Designing a minibinder against a CXXX repeat peptide modification system protein

The surface this binder covers is mostly helical, running from an oily patch, along a helix that mixes polar and nonpolar side chains, to a neighboring region of strand and loop. It belongs to a CXXX repeat peptide modification system protein from Bacillota, and the sequence may represent just one domain.

Target sequence: MDCERNIELTSEEVKNLMIRVQKFNSIRTIDLIIRNNPNIVGEFDMDESIFANVETELLYADKNCRKWWNEICEKYKLQKDLGFRVDYESCVLTLL

The starting minibinder has 84 residues, arranged as four helices and a tail.

Starting sequence: MEEELFEKLLEKVEKNPGPDHIKFALALVFYFLSYADIIAEEVLKLVKKFVEKKAKNKKVKKAIIEIAKKLFEKFLFRSFDIKN

Structure prediction before any mutation:
């Protein structure tokens, strides 16, 4: 039977995760599309300097997601090597 | 400021409405609005409202909304299986 695998997070903690994940997934999607179709940047008349650092932005976004998890693990005394799922509506963290 | 971004991106999408162009434009919207602390659910609502009002082509409008919903679902559900 399960140990304590459900932790109630604050709404602020959940919002912070949602923003970090959104930033990561959106820049990751941008990166993948550019890699597969480099001409798309010019087609959208975007300043190429915005995209000069896409890889760096992706690494930074990933690091910020990991930083969130590390902070949560320290606060709630959780094992860092576990997977997790967060229900954004209930604010419940489930360890996997 | 969001409307100016949305209008520019919609114009480009309607000129070339392939799935990758739609996805690219939407990913830019989610990315830039994350810096304004606008969560993906709110972004999806803003996109739907804007496209219903401004999109000229019914088929393109439907495609934008469909892809936005898929991106919304993808961006909300991430497993952090951080193991080392």

All structures and binding effects described here come from a predictive model, and none has been measured at the bench. Each design is compared with the parent sequence, the best one so far. Substitutions are always in the binder, and target residues are identified as such.

1. Q: What follows from p.Ala27Leu and p.Tyr31Lys, both in helix 2? A: Predicted binding is greatly reduced, and the starting sequence remains the parent. Ala27 rests against target Thr29 and Ile30, and leucine also reaches target Ser26. Tyr31 lies across target Lys23, Ile27 and Ile30 and hydrogen-bonds to target Glu57. Lysine forms a salt bridge with that glutamate but gives up the ring's packing. Neighboring contacts also disappear, perhaps because leucine crowds the helix, though either substitution could be responsible.

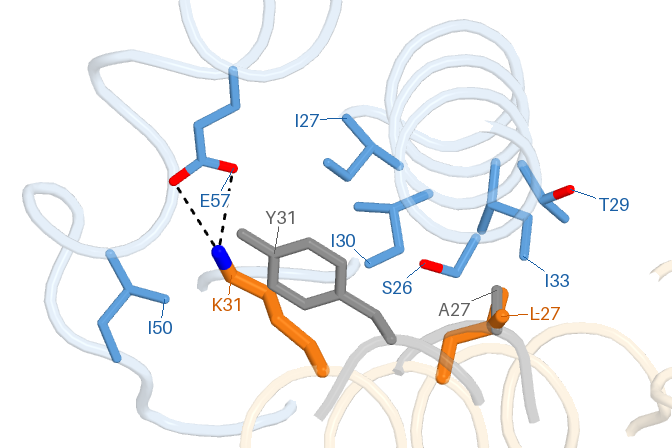
Binder p.Ala27Leu and p.Tyr31Lys near target Thr29, Ile30 and Glu57, with old side chains gray, new ones orange and target residues blue. Here and below, any dashes link polar atoms that lie close in one sampled model; the text goes by what most predictions agree on, which may be fewer bonds.

2. Q: How does p.Ala27Arg fare alongside p.Asp81Asn in the tail? A: The pair is strongly disfavored by the calculation and is dropped. The model cannot place this binder reliably, so there are no new contacts to read. Asp81 only grazes target Gly83 in the parent. The likelier problem is a long, charged arginine where a methyl group fitted against target Thr29 and Ile30.

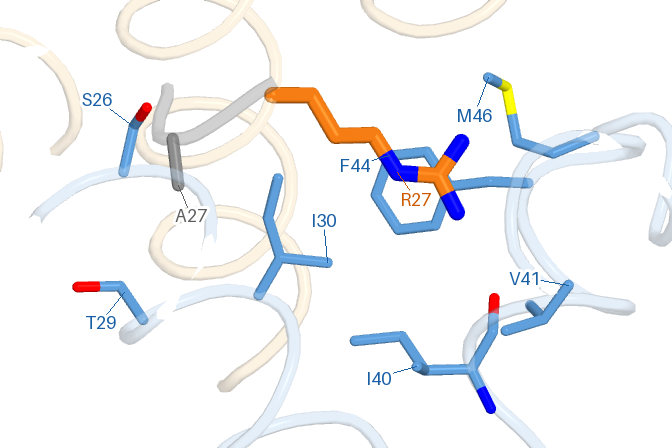
Binder p.Ala27Arg, laid onto the earlier pose, near target Ser26, Thr29 and Ile30.

3. Q: What do p.Arg78Gln and p.Ser79Gly do in the tail? A: Predicted binding is essentially unchanged, so the parent stays. Arg78 packs against target Val21, whereas glutamine only brushes target Asn25 and Arg28. Glycine loses serine's faint touch on target Phe84 and Leu96. These contacts appear to contribute little in this parent.

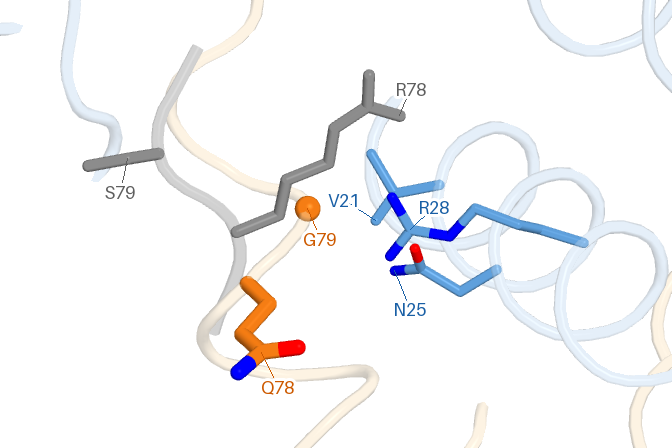
Binder p.Arg78Gln and p.Ser79Gly near target Val21, Asn25 and Arg28, with the old binder laid onto the new pose.

4. Q: What if two rings become serines, through p.Tyr31Ser in helix 2 and p.Phe80Ser in the tail? A: The design leaves predicted binding about unchanged and is not kept. Ser31 retains only glancing contacts, without the bond to target Glu57. Phe80 nestles among target Leu17, Val21, Cys65 and Phe84, while serine scarcely reaches the last of these. New contacts from binder Phe75 and Leu76 may compensate. Even well-packed rings can evidently be dispensable in the model.

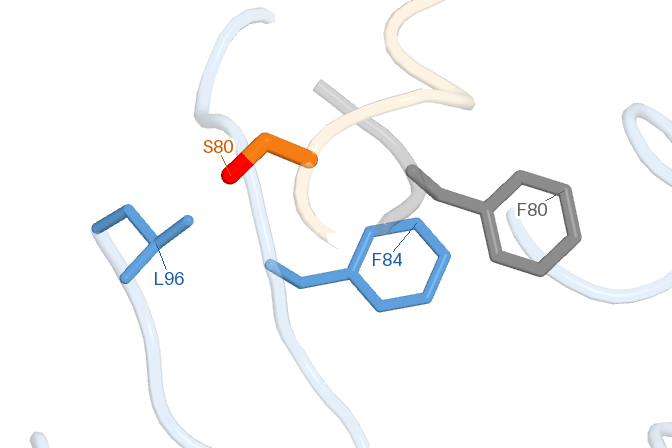
Binder p.Phe80Ser near target Phe84 and Leu96, with the old binder laid onto the new pose.

5. Q: What comes of p.Leu9Met in helix 1 with p.Lys83Phe in the tail? A: Predicted binding is improved, and this design becomes the parent sequence. Methionine, flexible and still nonpolar, keeps leucine's contact with target Phe44. Phe83 gives up lysine's contact with target Asp81 and finds no stable partner. Elsewhere, binder Phe75 gains a backbone hydrogen bond with target Asn25 and packing against target Thr29, while binder Val13 leaves target Phe44. The contacts at the substituted positions do not explain the gain.

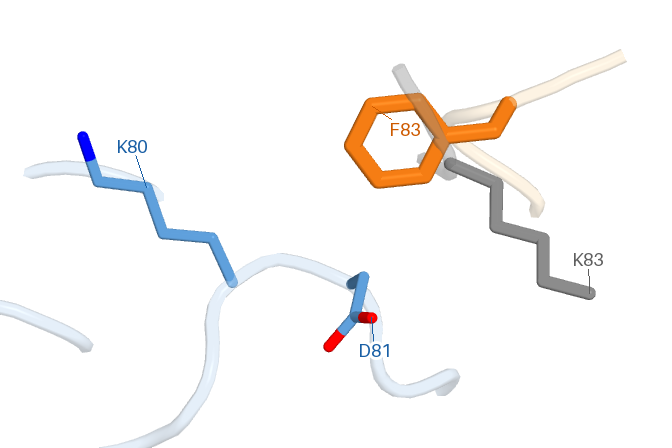
Binder p.Lys83Phe near target Lys80 and Asp81.

6. Q: How does the new parent respond to p.Ala40Lys in helix 3 and p.Arg78Lys in the tail? A: The calculation disfavors the pair, which is discarded. Lys40 keeps the backbone hydrogen bond to target Gln22 and adds contact with target Met18. In this parent, Arg78 packs against target Phe24 and Cys65 and forms a salt bridge with target Asp62, although it lies near the like-charged target Arg66. Lys78 holds no lasting contact. That loss may matter, but it cannot be separated from the added bulk and charge at position 40.

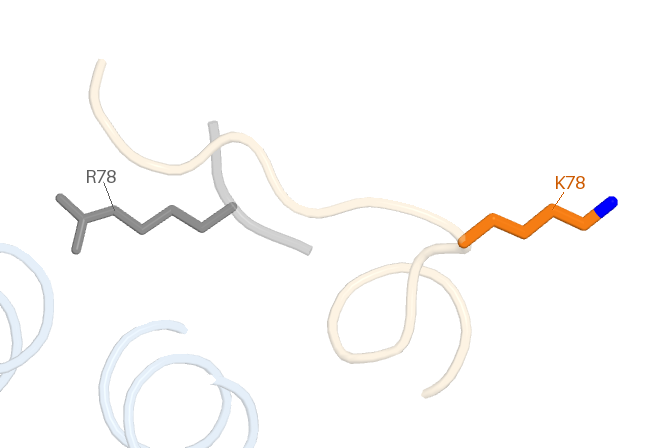
Binder p.Arg78Lys, with the old binder laid onto the new pose and no target residue close enough to draw.

7. Q: What is the effect of p.Met9Asn in helix 1 with p.Asp20Glu in helix 2? A: Predicted binding is sharply reduced, and the parent stands. No dependable pose emerges. In the parent, Met9 lies against target Phe44, while Asp20 just skims target Ile33 and Ile40. Leucine and methionine both suit position 9, so a short polar amide plausibly makes a poor partner for that ring, though the longer acid at position 20 may contribute.

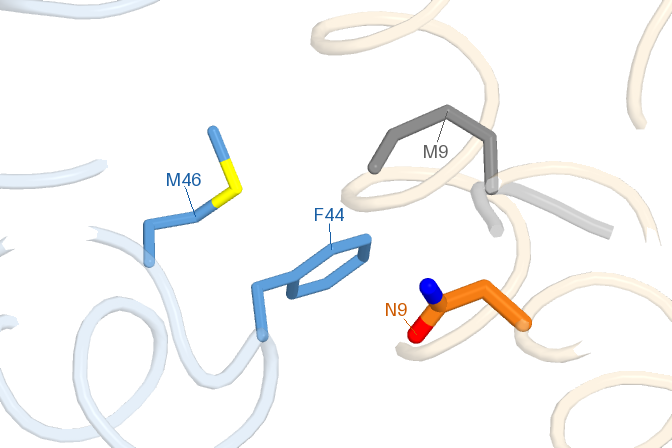
Binder p.Met9Asn, laid onto the earlier pose, near target Phe44 and Met46.

8. Q: What happens to helix 2 with p.Ala25Lys and p.Ala27Val? A: This design is heavily disfavored by the calculation and is set aside. The binder shifts: position 25 moves from target Phe44 to Ile33, and position 27 from target Thr29 and Ile30 to Phe44. Binder His21 loses its hydrogen bond to target Glu43. Leucine, arginine and valine at position 27 have each accompanied a large predicted loss, suggesting a space too tight for them, although none is tested alone.

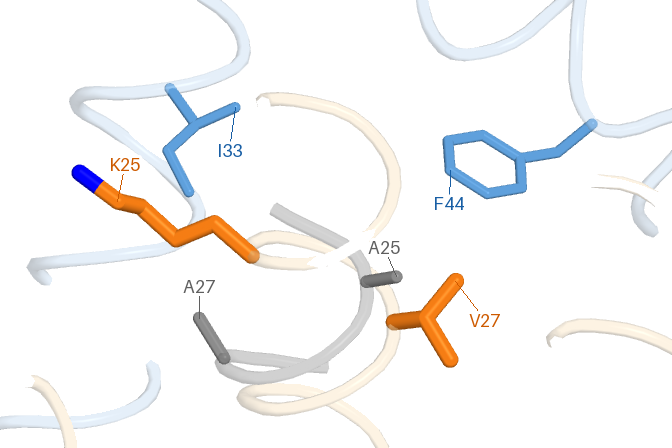
Binder p.Ala25Lys and p.Ala27Val near target Ile33 and Phe44, with the old binder laid onto the new pose.

9. Q: Where does p.Ala25Leu lead when paired with p.Ile82Val in the tail? A: It leads to reduced predicted binding, so the parent is retained. Leucine is larger than alanine yet makes less contact with target Phe44, and binder Lys23 loses target Thr29 and Ile33. Val82 packs against target Phe84, which isoleucine only grazed. As with lysine, extra bulk at position 25 may keep helix 2 from seating closely.

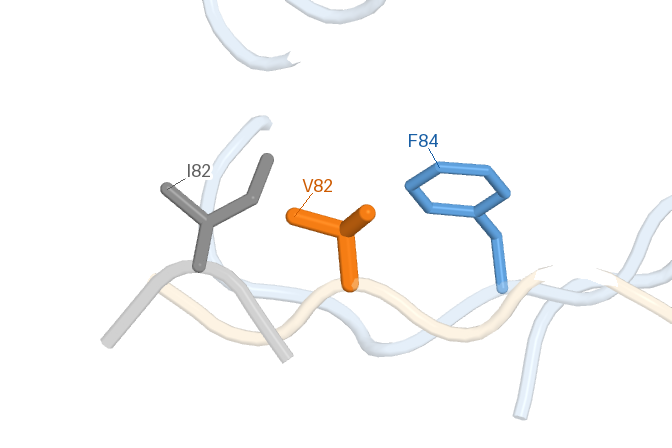
Binder p.Ile82Val near target Phe84, with the old binder laid onto the new pose.

10. Q: What about p.Ser34Pro in helix 2 and p.Ile38Val in the following loop? A: Predicted binding is reduced, and neither is kept. Ser34 fits against target Gln22 and Lys23, contacts that proline does not maintain. Val38 preserves the backbone hydrogen bond to target Gln22, but binder Phe30 loses its own. Proline lacks the amide hydrogen used in helical bonding, so local distortion is a reasonable guess.

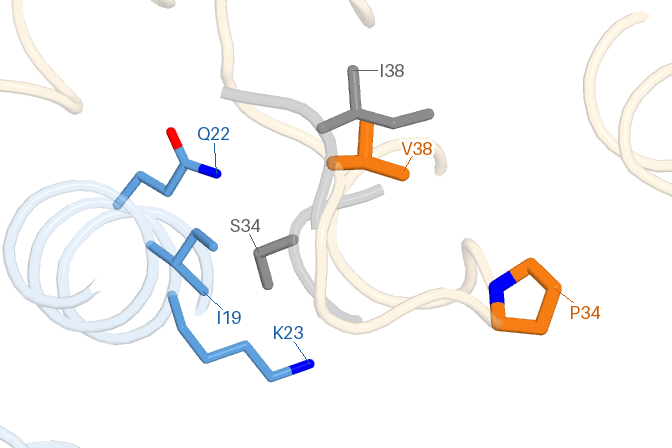
Binder p.Ser34Pro and p.Ile38Val near target Ile19, Gln22 and Lys23.

11. Q: What results from p.Phe24Ser in helix 2 and p.Phe75Met in helix 4? A: The combination is disfavored by the calculation and goes no further. Binder Phe24 fills a hydrophobic pocket formed by target Ile30, Ile33, Ile34, Ile40, Phe44 and Phe51, of which serine reaches only Ile40. Met75 reproduces phenylalanine's contacts with target Asn25, Ser26 and Thr29. The emptied pocket is therefore the more probable cause.

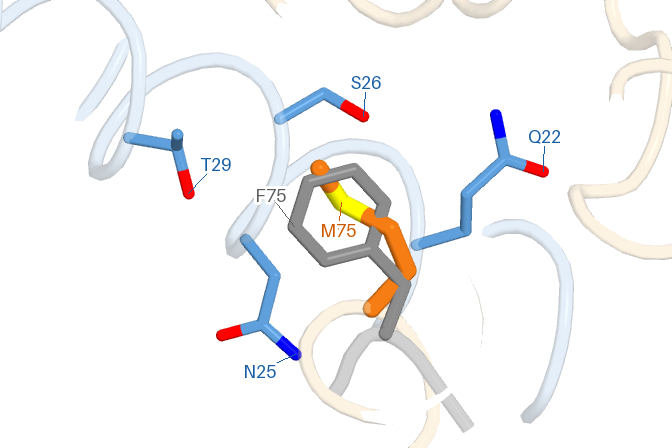
Binder p.Phe75Met near target Asn25, Ser26 and Thr29.

12. Q: How do p.Lys12Ser in helix 1 and p.Phe77Ser in the tail perform? A: Predicted binding is reduced, leaving the parent in place. Ser12 still touches target Phe44, but binder Met9 no longer does. Ser77 loses the backbone hydrogen bond to target Asn25 and only brushes target Tyr88. Shorter side chains may leave both regions less well supported, since even a backbone bond depends on how the chain is held.

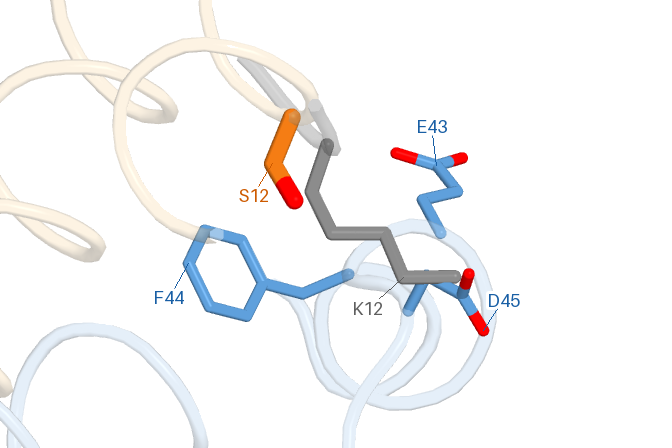
Binder p.Lys12Ser near target Glu43, Phe44 and Asp45.

13. Q: What do we get from p.Tyr31Leu in helix 2 and p.Ile39Thr in the following loop? A: Predicted binding is effectively unchanged, and the parent carries on. Leucine preserves the packing against target Lys23, Ile27 and Ile30, but neither it nor binder Tyr35 hydrogen-bonds to target Glu57. Thr39 keeps target Lys15 and Met18 while losing Ile19. Together with the serine result at position 31, this suggests that the tyrosine's bond to the glutamate is optional.

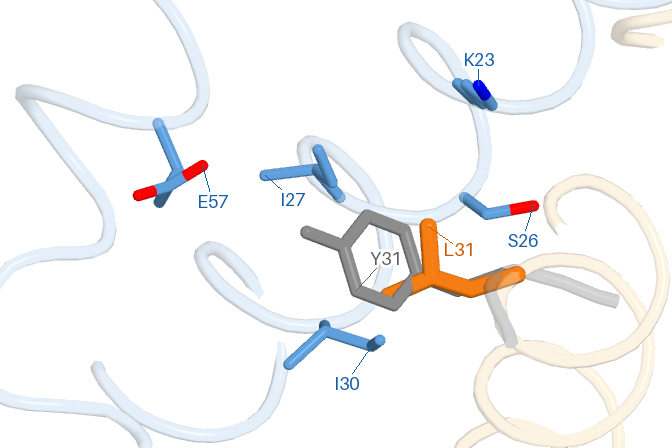
Binder p.Tyr31Leu near target Lys23, Ile27, Ile30 and Glu57.

14. Q: How does the calculation treat p.Phe24Ala in helix 2 with p.Phe77Met in the tail? A: It disfavors them, and both are dropped. Alanine is nonpolar but small, and within the pocket it touches only target Phe44. Met77 loses the backbone bond to target Asn25, as serine did. New contacts from binder Asp20 and Arg78 apparently cannot make up the difference, and either ring's removal could account for it.

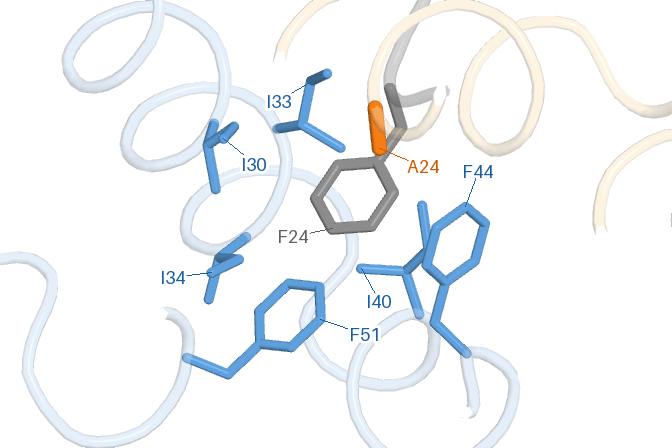
Binder p.Phe24Ala among target Ile30, Ile33, Ile34, Ile40, Phe44 and Phe51.

15. Q: What happens when p.Arg78Lys is paired with p.Ile82Thr, also in the tail? A: Predicted binding is roughly unchanged, so the parent remains. The salt bridge to target Asp62 disappears, but Lys78 and Thr82 form backbone-to-backbone hydrogen bonds with target Tyr88 and Phe84. Binder Phe80 pairs similarly with target Val86, and binder Asp81 forms a salt bridge with target Arg85. The tail seems to find an equally good, strand-like arrangement, so losing Arg78 cannot by itself explain design 6.

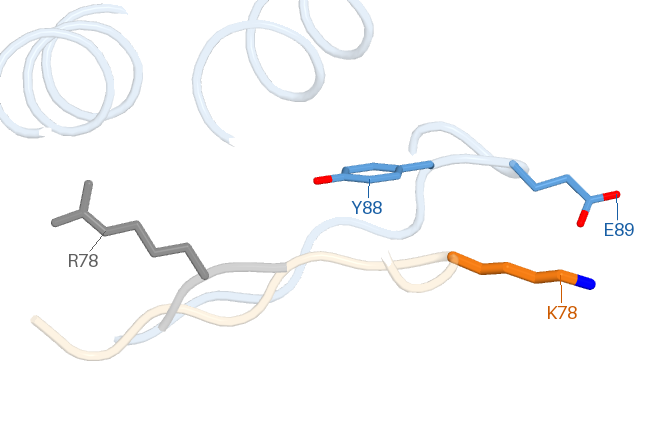
Binder p.Arg78Lys near target Tyr88 and Glu89, with the old binder laid onto the new pose.

16. Q: What is the outcome of p.Leu76Gln in helix 4 and p.Ile82Glu in the tail? A: The design is favored by the calculation and becomes the parent sequence. Gln76 keeps the backbone hydrogen bond to target Tyr88 while giving up leucine's packing. Ile82 made only slight contacts, whereas Glu82 gains a backbone hydrogen bond with target Arg66, as does binder Asn84. An acid may suit this basic neighborhood, though no salt bridge appears and neither substitution can take sole credit.

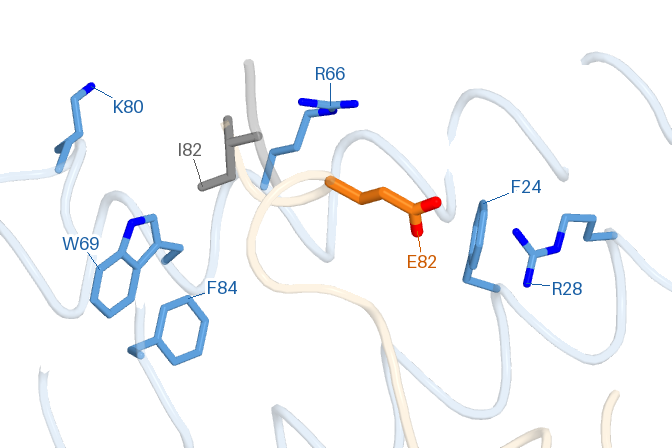
Binder p.Ile82Glu near target Arg66, Trp69, Lys80 and Phe84.

17. Q: What if p.Phe24Ala is combined with p.Leu28Phe, one turn along helix 2? A: Predicted binding is greatly reduced, and the parent is kept. Ala24 touches only target Ile33 and Phe44. Position 28 exchanges target Ile30 and Met46 for Ile50 and Phe51, and binder Met9 and Tyr31 lose contacts too. The new ring apparently cannot stand in for the missing one and may itself disturb the fit.

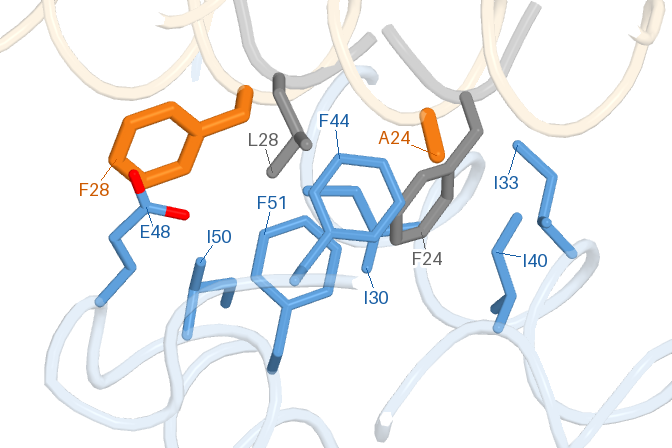
Binder p.Phe24Ala and p.Leu28Phe near target Ile33, Phe44, Ile50 and Phe51.

The best overall is design 16, which carries p.Leu9Met, p.Leu76Gln, p.Ile82Glu and p.Lys83Phe. Its predicted binding is improved over the start, and its interface is modelled with confidence. Here binder Phe83 settles against target Leu17, Cys65, Trp69 and Phe84.

Final sequence: MEEELFEKMLEKVEKNPGPDHIKFALALVFYFLSYADIIAEEVLKLVKKFVEKKAKNKKVKKAIIEIAKKLFEKFQFRSFDEFN

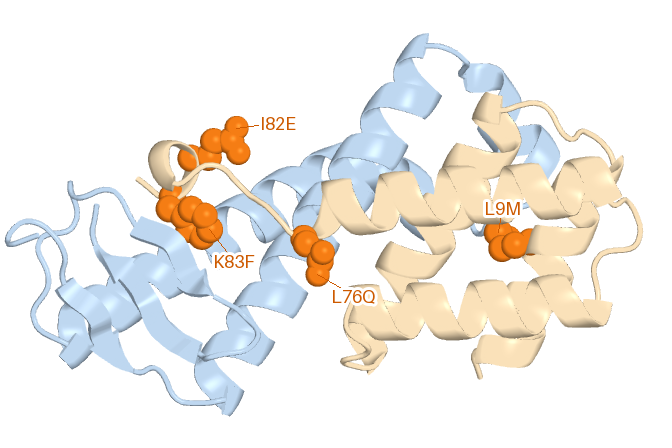
The final complex, with the target pale blue, the binder pale orange and side chains that differ from the start as orange spheres.

What does this target want from a binder? Because substitutions come in pairs, the answer is an inference. The predictions favor a large hydrophobic side chain at binder position 24, filling the pocket around target Ile30, Ile40 and Phe44, with small alanines at 25 and 27. They favor a nonpolar residue at 9 beside target Phe44, and retaining Lys12, Ser34 and Phe77 along with the backbone bonds to target Gln22 and Asn25. Position 31 accepts tyrosine, leucine or serine. The tail is adaptable, with the best prediction placing Glu82 by target Arg66 and Phe83 on the nearby hydrophobic patch. The changes to avoid, by these predictions, are shrinking binder Phe24, adding bulk or charge at 25 or 27, making position 9 polar and putting proline at 34.